Student: How does a nanobody grip a helical surface where acidic side chains are interspersed with greasy ones and the odd lysine? That is the problem posed by this site on an ATP cone domain-containing protein from Sarcina.

Target sequence: MQVRKRNGFIRNFKTIKIEHSIINSANDVGIFLTESDIKLLVHEILYMITKVHKDSLSRVISTYELKGMVYCALINEGFSEVAESYMDIAFRKYS

Starting nanobody: QVQLQESGGGLVQAGGSLRLSCAASGNSFDIGRMGWYRQAPGKEREFVAAILRLGSTDYADSVKGRFTISRDNAKNTVYLQMNSLKPEDTAVYYCASGPDRYWGQGTQVTVSS

Co-folded model of the target and the binder:
Amino acid sequence: MQVRKRNGFIRNFKTIKIEHSIINSANDVGIFLTESDIKLLVHEILYMITKVHKDSLSRVISTYELKGMVYCALINEGFSEVAESYMDIAFRKYS
Amino acid sequence: QVQLQESGGGLVQAGGSLRLSCAASGNSFDIGRMGWYRQAPGKEREFVAAILRLGSTDYADSVKGRFTISRDNAKNTVYLQMNSLKPEDTAVYYCASGPDRYWGQGTQVTVSS
């Protein structure tokens, strides 16, 4: 699966970039995430992607969709401060 | 604003089983991910198990295969089934919610040899 960036370029999907984004967002608000928290959140995000894109191996997901799924996973699991931090960082790139 | 109430701790012989419960009440958006931690005297609190609202689970290596975390979302209750208990499992067990912002009072588990 690939990701269409906001500048139009297409890149291979990498879970490590999602992990780093979540960790950085948590650090910005002083919340410690365990290794377990990160692993489970990433699994939830991957599950969301597969539900939206049933034949997703051949599909390109936009950066906007991906960031929305990360935000929703964080909110669903009670990490609201991290979700708000993540959204703030995510929208910084559009200003 | 989540309140957590733990129960099910006690004294058990090595090889035995216990089932811990943690009932959560309050804002359902804050309950989300639930976890179990434990703290033995003189040691730091350590992770035991976690479960997401959607049901995905994770375990510390020291308990994998022996402990099972589960939840009943209708009751906002998480459970920890502890089998094949060892003296090393002796600790106060704590339930936590969200980014470990809300904690229960703890329940003592003592495993005698």
């Amino acid at each position: 699966m690939q990701v269409r960036k906001r500048n139009g370029f297409i890149r291979n999907f990498k879970t490590i970039k999602i992990e780093h984004s979540i960790i950085n967002s948590a650090n910005d608000v002083g919340i410690f995430l365990t290794e377990s928290d990160i692993k489970l959140l990433v699994h939830e995000i991957l599950y969301m992607i597969t539900k939206v894109h049933k034949d997703s191996l051949s599909r390109v997901i936009s950066t906007y969709e991906l960031k929305g799924m990360v935000y929703c996973a964080l909110i669903n699991e009670g990490f609201s401060e991290v979700a708000e931090s993540y959204m703030d960082i995510a929208f910084r790139k559009y200003s | 604003q989540v309140q957590l109430q733990e129960s099910g701790g006690g004294l058990v012989q090595a090889g035995g089983s216990l089932r811990l419960s943690c009932a959560a009440s309050g804002n359902s958006f804050d309950i989300g991910r639930m976890g179990w931690y434990r703290q033995a005297p003189g040691k730091e609190r350590e992770f035991v198990a976690a479960i997401l609202r959607l049901g995905s689970t994770d375990y510390a290596d020291s308990v994998k295969g022996r402990f099972t975390i589960s939840r009943d979302n209708a009751k906002n209750t998480v459970y920890l089934q502890m089998n094949s208990l060892k003296p090393e499992d002796t600790a106060v067990y704590y339930c936590a919610s969200g980014p470990d912002r809300y904690w229960g009072q703890g329940t003592q588990v003592t495993v005698s040899s």

Tutor: It has to cover nonpolar patches without leaving charges stranded. No experiment underlies what follows: structures and binding outcomes alike are predictions. Numbering runs sequentially along each chain rather than by an antibody scheme, and each mutant is compared with the parent, the best design so far.

Student: The first swap is L54R, in CDR2, where the leucine rests against target E44. What happens?

Tutor: Predicted binding is improved. The arginine still lies against E44 and also forms a salt bridge with it, probably suiting a carboxylate better than hydrocarbon alone does. This mutant becomes the parent.

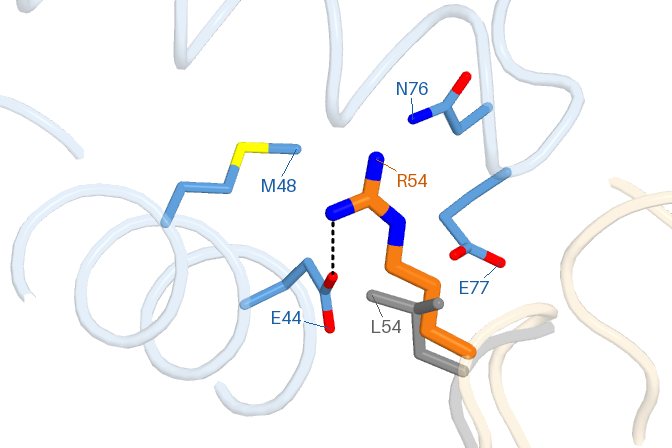
L54R beside target E44, M48, N76 and E77, with the old side chain gray, the new one orange and target residues blue. Dashes in these pictures mark polar contacts in a single prediction; only those that persist from model to model count as bonds in the text.

Student: What about L52N? This CDR2 leucine sits against target L40 and E77.

Tutor: The calculation strongly disfavors it and finds no trustworthy placement for the nanobody, so there are no new contacts to read. Asparagine is shorter and polar, and plausibly a poor cover for L40. Leucine stays.

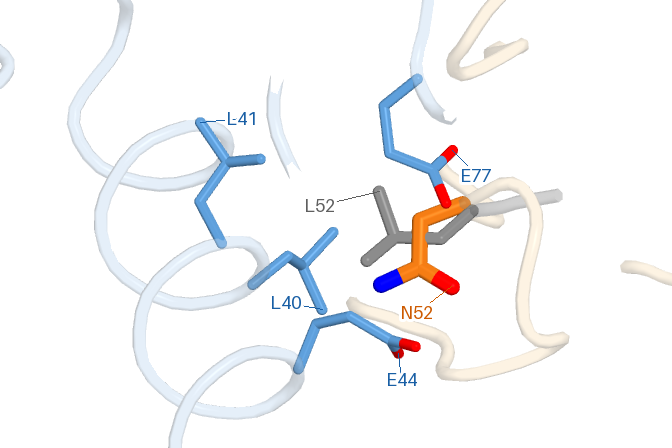
L52N laid onto the parent's pose, with target L40, L41, E44 and E77.

Student: In CDR1, G32 only grazes target N76, E77 and G78. How does G32Y fare?

Tutor: It comes out far behind in the prediction, with no reliable binding arrangement. A ring may not fit so close to that stretch of target, or the loop may need glycine's backbone freedom. The parent is kept.

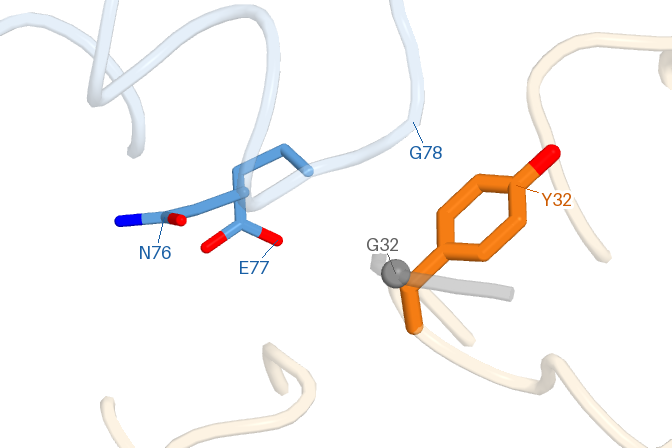
G32Y near target N76, E77 and G78.

Student: D58 in CDR2 hydrogen-bonds to target S36, makes a salt bridge with K39 and leans on L40. What does D58N do?

Tutor: Predicted binding is reduced, so aspartate remains. Asparagine keeps the hydrogen bond and the L40 contact but loses the salt bridge. The two side chains are nearly the same shape, which points to the charge as what matters.

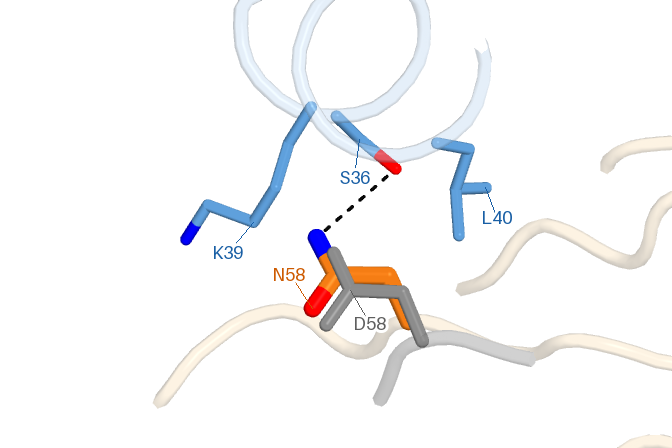
D58N with target S36, K39 and L40.

Student: G98 in CDR3 just brushes target E77, G78 and F79. And with G98L?

Tutor: On this parent it is heavily disfavored by the calculation, which cannot settle on a convincing complex. Leucine might crowd the interface or reshape the loop. Glycine is retained.

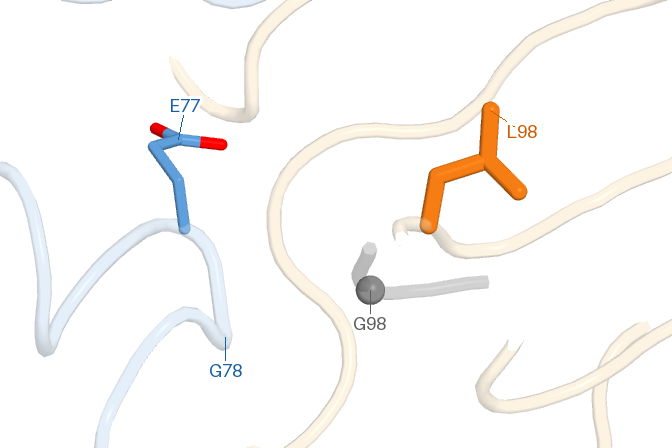
G98L next to target E77 and G78.

Student: Next is R54Y, replacing the arginine that lies against target E44 and pairs with its charge.

Tutor: That mutant comes out behind in the prediction. Tyrosine touches E44 and N76 but cannot make the salt bridge, and binder R33 loses contact with target F79. The added surface apparently does not repay those losses, so arginine stays.

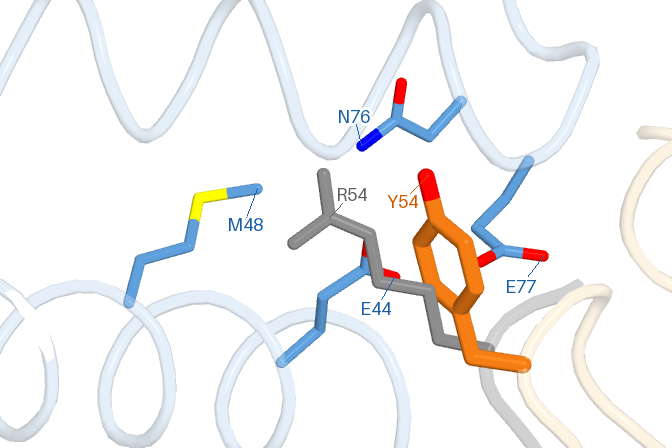
R54Y among target E44, M48, N76 and E77.

Student: S56, also in CDR2, makes only glancing contact with target L40 and H43. What of S56V?

Tutor: The calculation favors it. Valine settles against H43, although binder R54 no longer nestles against E44 beyond its salt bridge. A compact nonpolar branch probably covers the histidine better than serine does. The parent now carries L54R/S56V.

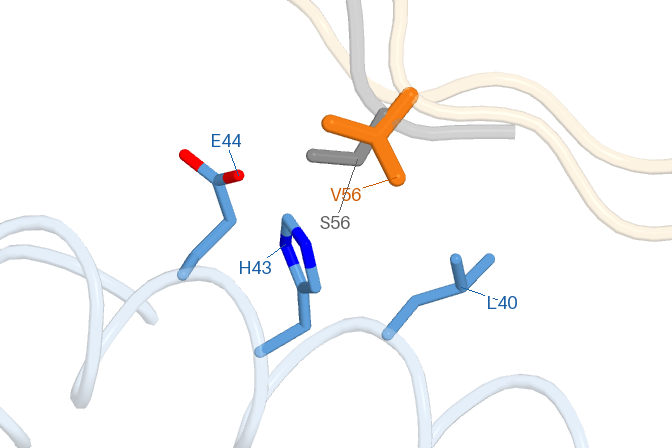
S56V facing target L40, H43 and E44.

Student: In this parent, L52 touches target L40, E44 and E77. How does L52R do?

Tutor: Predicted binding is sharply reduced, and no dependable pose emerges. The nearby glutamates make a positive charge tempting, but the position seems to need a compact hydrophobe against L40. The swap is dropped.

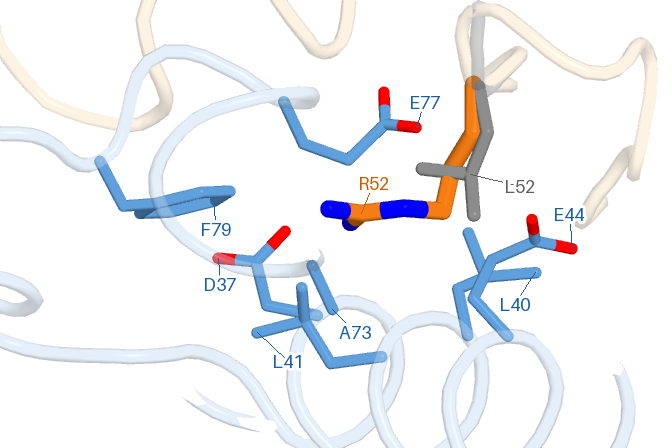
L52R superimposed on the parent's pose, with target D37, L40, L41, E44, A73, E77 and F79.

Student: G98L comes up again, now with V56 present. The glycine still skims target E77, G78 and F79.

Tutor: It is disfavored by the calculation, though less severely than before. This time leucine reaches F79, and binder D100 is no longer close to the like-charged target D37. Both changes sound helpful, so the contacts do not explain the result. Glycine stays, perhaps because it suits the loop's shape.

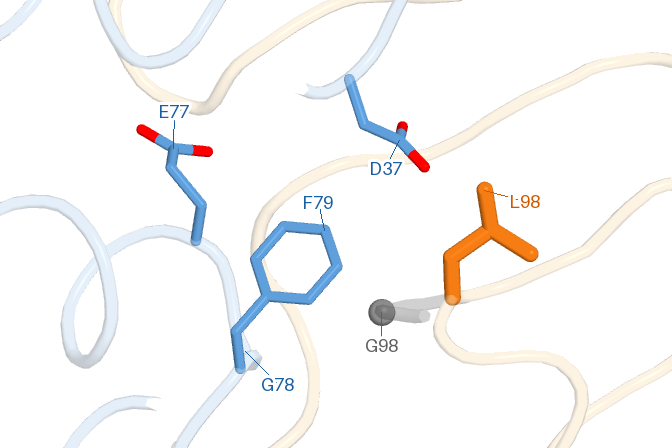
G98L with target D37, E77, G78 and F79.

Student: And G32E, at the glycine lightly touching target N76, E77 and G78?

Tutor: The prediction puts it far behind the parent, which stands. Glutamate contacts N76, binder F29 and P99 gain contacts with target N76 and G78 respectively, and binder R54 hydrogen-bonds to target H43. But binder R33 loses its backbone hydrogen bonds to E77 and its contact with F79. Taken with the tyrosine result, this suggests that a side chain here disturbs the seating of neighboring R33.

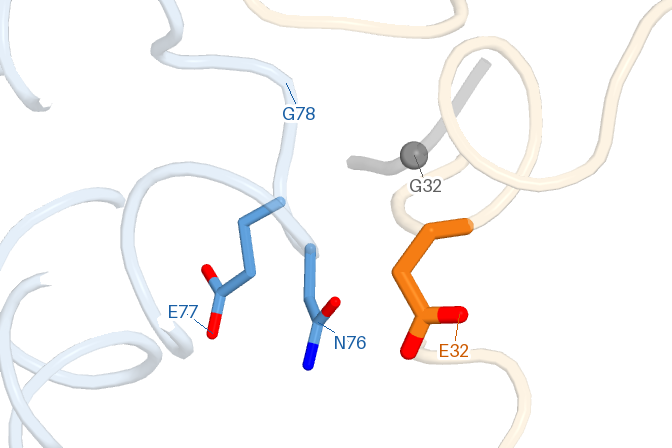
G32E alongside target N76, E77 and G78.

Student: D58F replaces the aspartate that bonds to target S36 and K39 and rests on K39 and L40. What follows?

Tutor: A large drop in predicted binding. The ring lies against L40 and H43, and binder R54 regains its snug contact with E44, but the hydrogen bond and salt bridge of position 58 both vanish. Asparagine gave up only the salt bridge and cost less, so each polar link probably counts. Aspartate is kept.

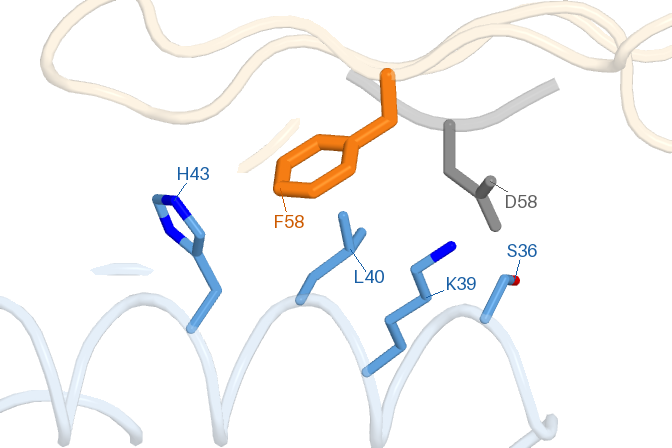
D58F with target S36, K39, L40 and H43.

Student: D30 in CDR1 hardly reaches target G78. What does D30E give?

Tutor: It comes out ahead in the prediction. Glutamate has the same charge and the same marginal contact with G78, so the contacts offer no explanation. The parent becomes D30E/L54R/S56V.

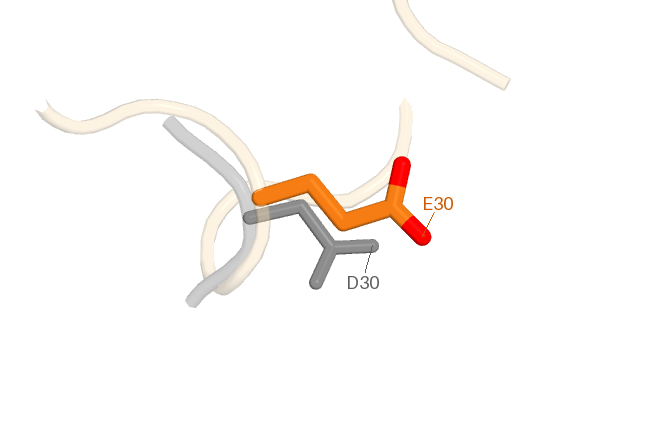
D30E, with no target residue near enough to be drawn.

Student: V56 sits against target H43. How about V56Y?

Tutor: The calculation disfavors it, and valine remains. Tyrosine still meets H43, but binder R33 loses its packing against target E77, and binder L52 its contact with target E44. The larger ring may nudge its neighbors out of position.

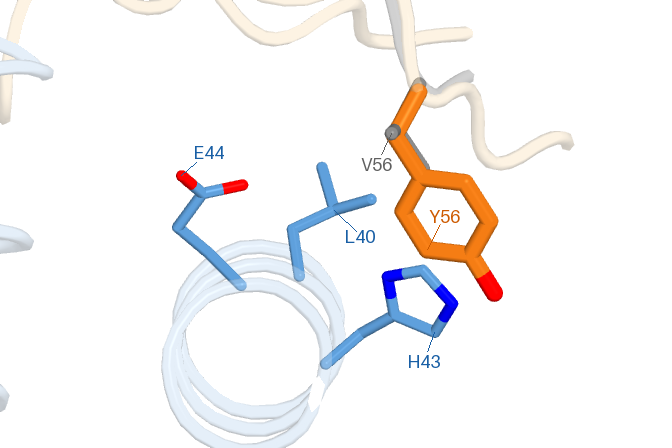
V56Y near target L40, H43 and E44.

Student: R54 now forms its salt bridge with target E44 and lies along Y47. What does R54L, restoring the original residue, do?

Tutor: Predicted binding is greatly reduced. Leucine touches E44, and binder V56 picks up target L40, but the salt bridge and the Y47 contact are gone. Leucine and tyrosine both trail arginine here, which supports charge pairing as the reason. Arginine is retained.

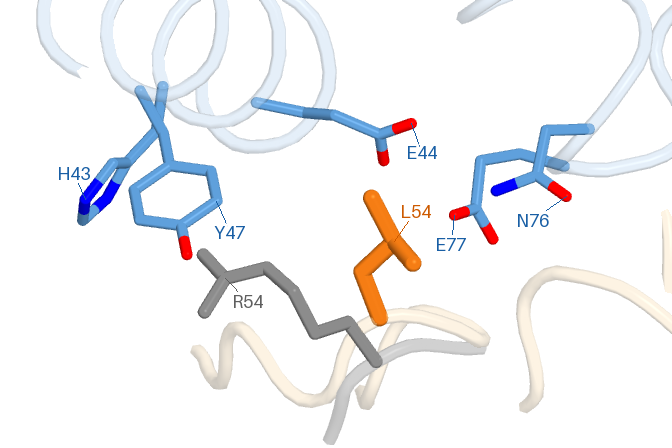
R54L with target H43, E44, Y47, N76 and E77.

Student: In CDR3, R101 makes a salt bridge with target E81. What about R101Y?

Tutor: It falls far behind in the prediction, without a credible docked arrangement, and is not adopted. Tyrosine cannot balance the charge of E81, so losing that pair is a likely cause, though this lone swap cannot separate charge from shape.

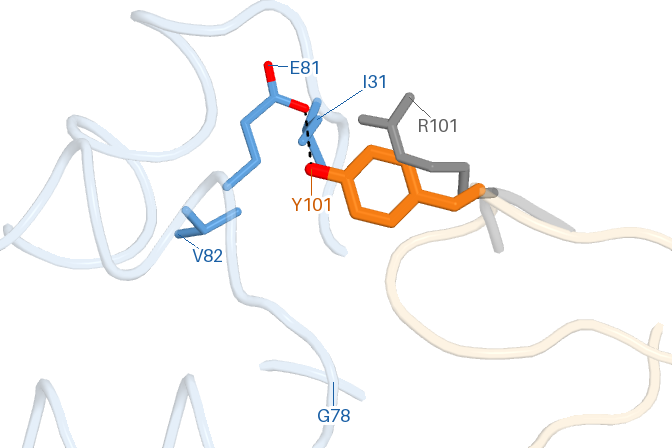
R101Y by target I31, G78, E81 and V82.

Student: And L52K, at the leucine contacting target L40, E44 and E77?

Tutor: It is strongly disfavored by the calculation, with the nanobody's placement left uncertain. Asparagine, arginine and lysine all put a polar group where leucine covers L40, which probably explains their similar outcomes. The parent holds.

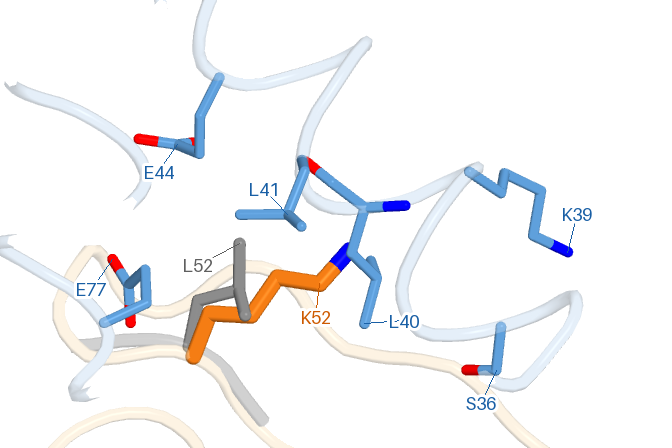
L52K overlaid on the parent's pose, with target S36, K39, L40, L41, E44 and E77.

Student: Which design is best overall?

Tutor: D30E/L54R/S56V. Its predicted binding is much improved over the start, although the modelled interface is only moderately confident.

Final nanobody: QVQLQESGGGLVQAGGSLRLSCAASGNSFEIGRMGWYRQAPGKEREFVAAILRRGVTDYADSVKGRFTISRDNAKNTVYLQMNSLKPEDTAVYYCASGPDRYWGQGTQVTVSS

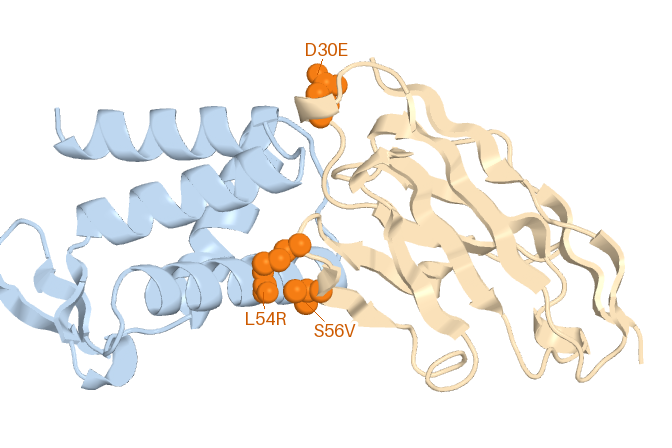
The whole final complex, with the target pale blue, the binder pale orange and side chains that differ from the start as orange spheres.

Student: So what does this target want from a binder?

Tutor: The predictions favor well-placed opposite charges around a compact nonpolar contact. Binder R54 pairs with target E44, R101 with E81, and D58 with K39 while also hydrogen-bonding to S36. Binder L52 covers target L40, and a modest hydrophobe, V56, suits H43. Glutamate edges out aspartate at binder position 30 for no evident reason.

Other contacts persist in the models but are never swapped, so their weight is untested. Binder R33 pairs with target D37 and holds E77 through its backbone, R53 hydrogen-bonds to N76 and E77, P99 lies against I31 and F79, and framework F47 meets S36.

The predictions argue against polar or charged residues at binder position 52, added side chains at glycines 32 and 98, a bulky ring at 56, and trading any tested salt bridge for a neutral side chain, even one that touches more of the target.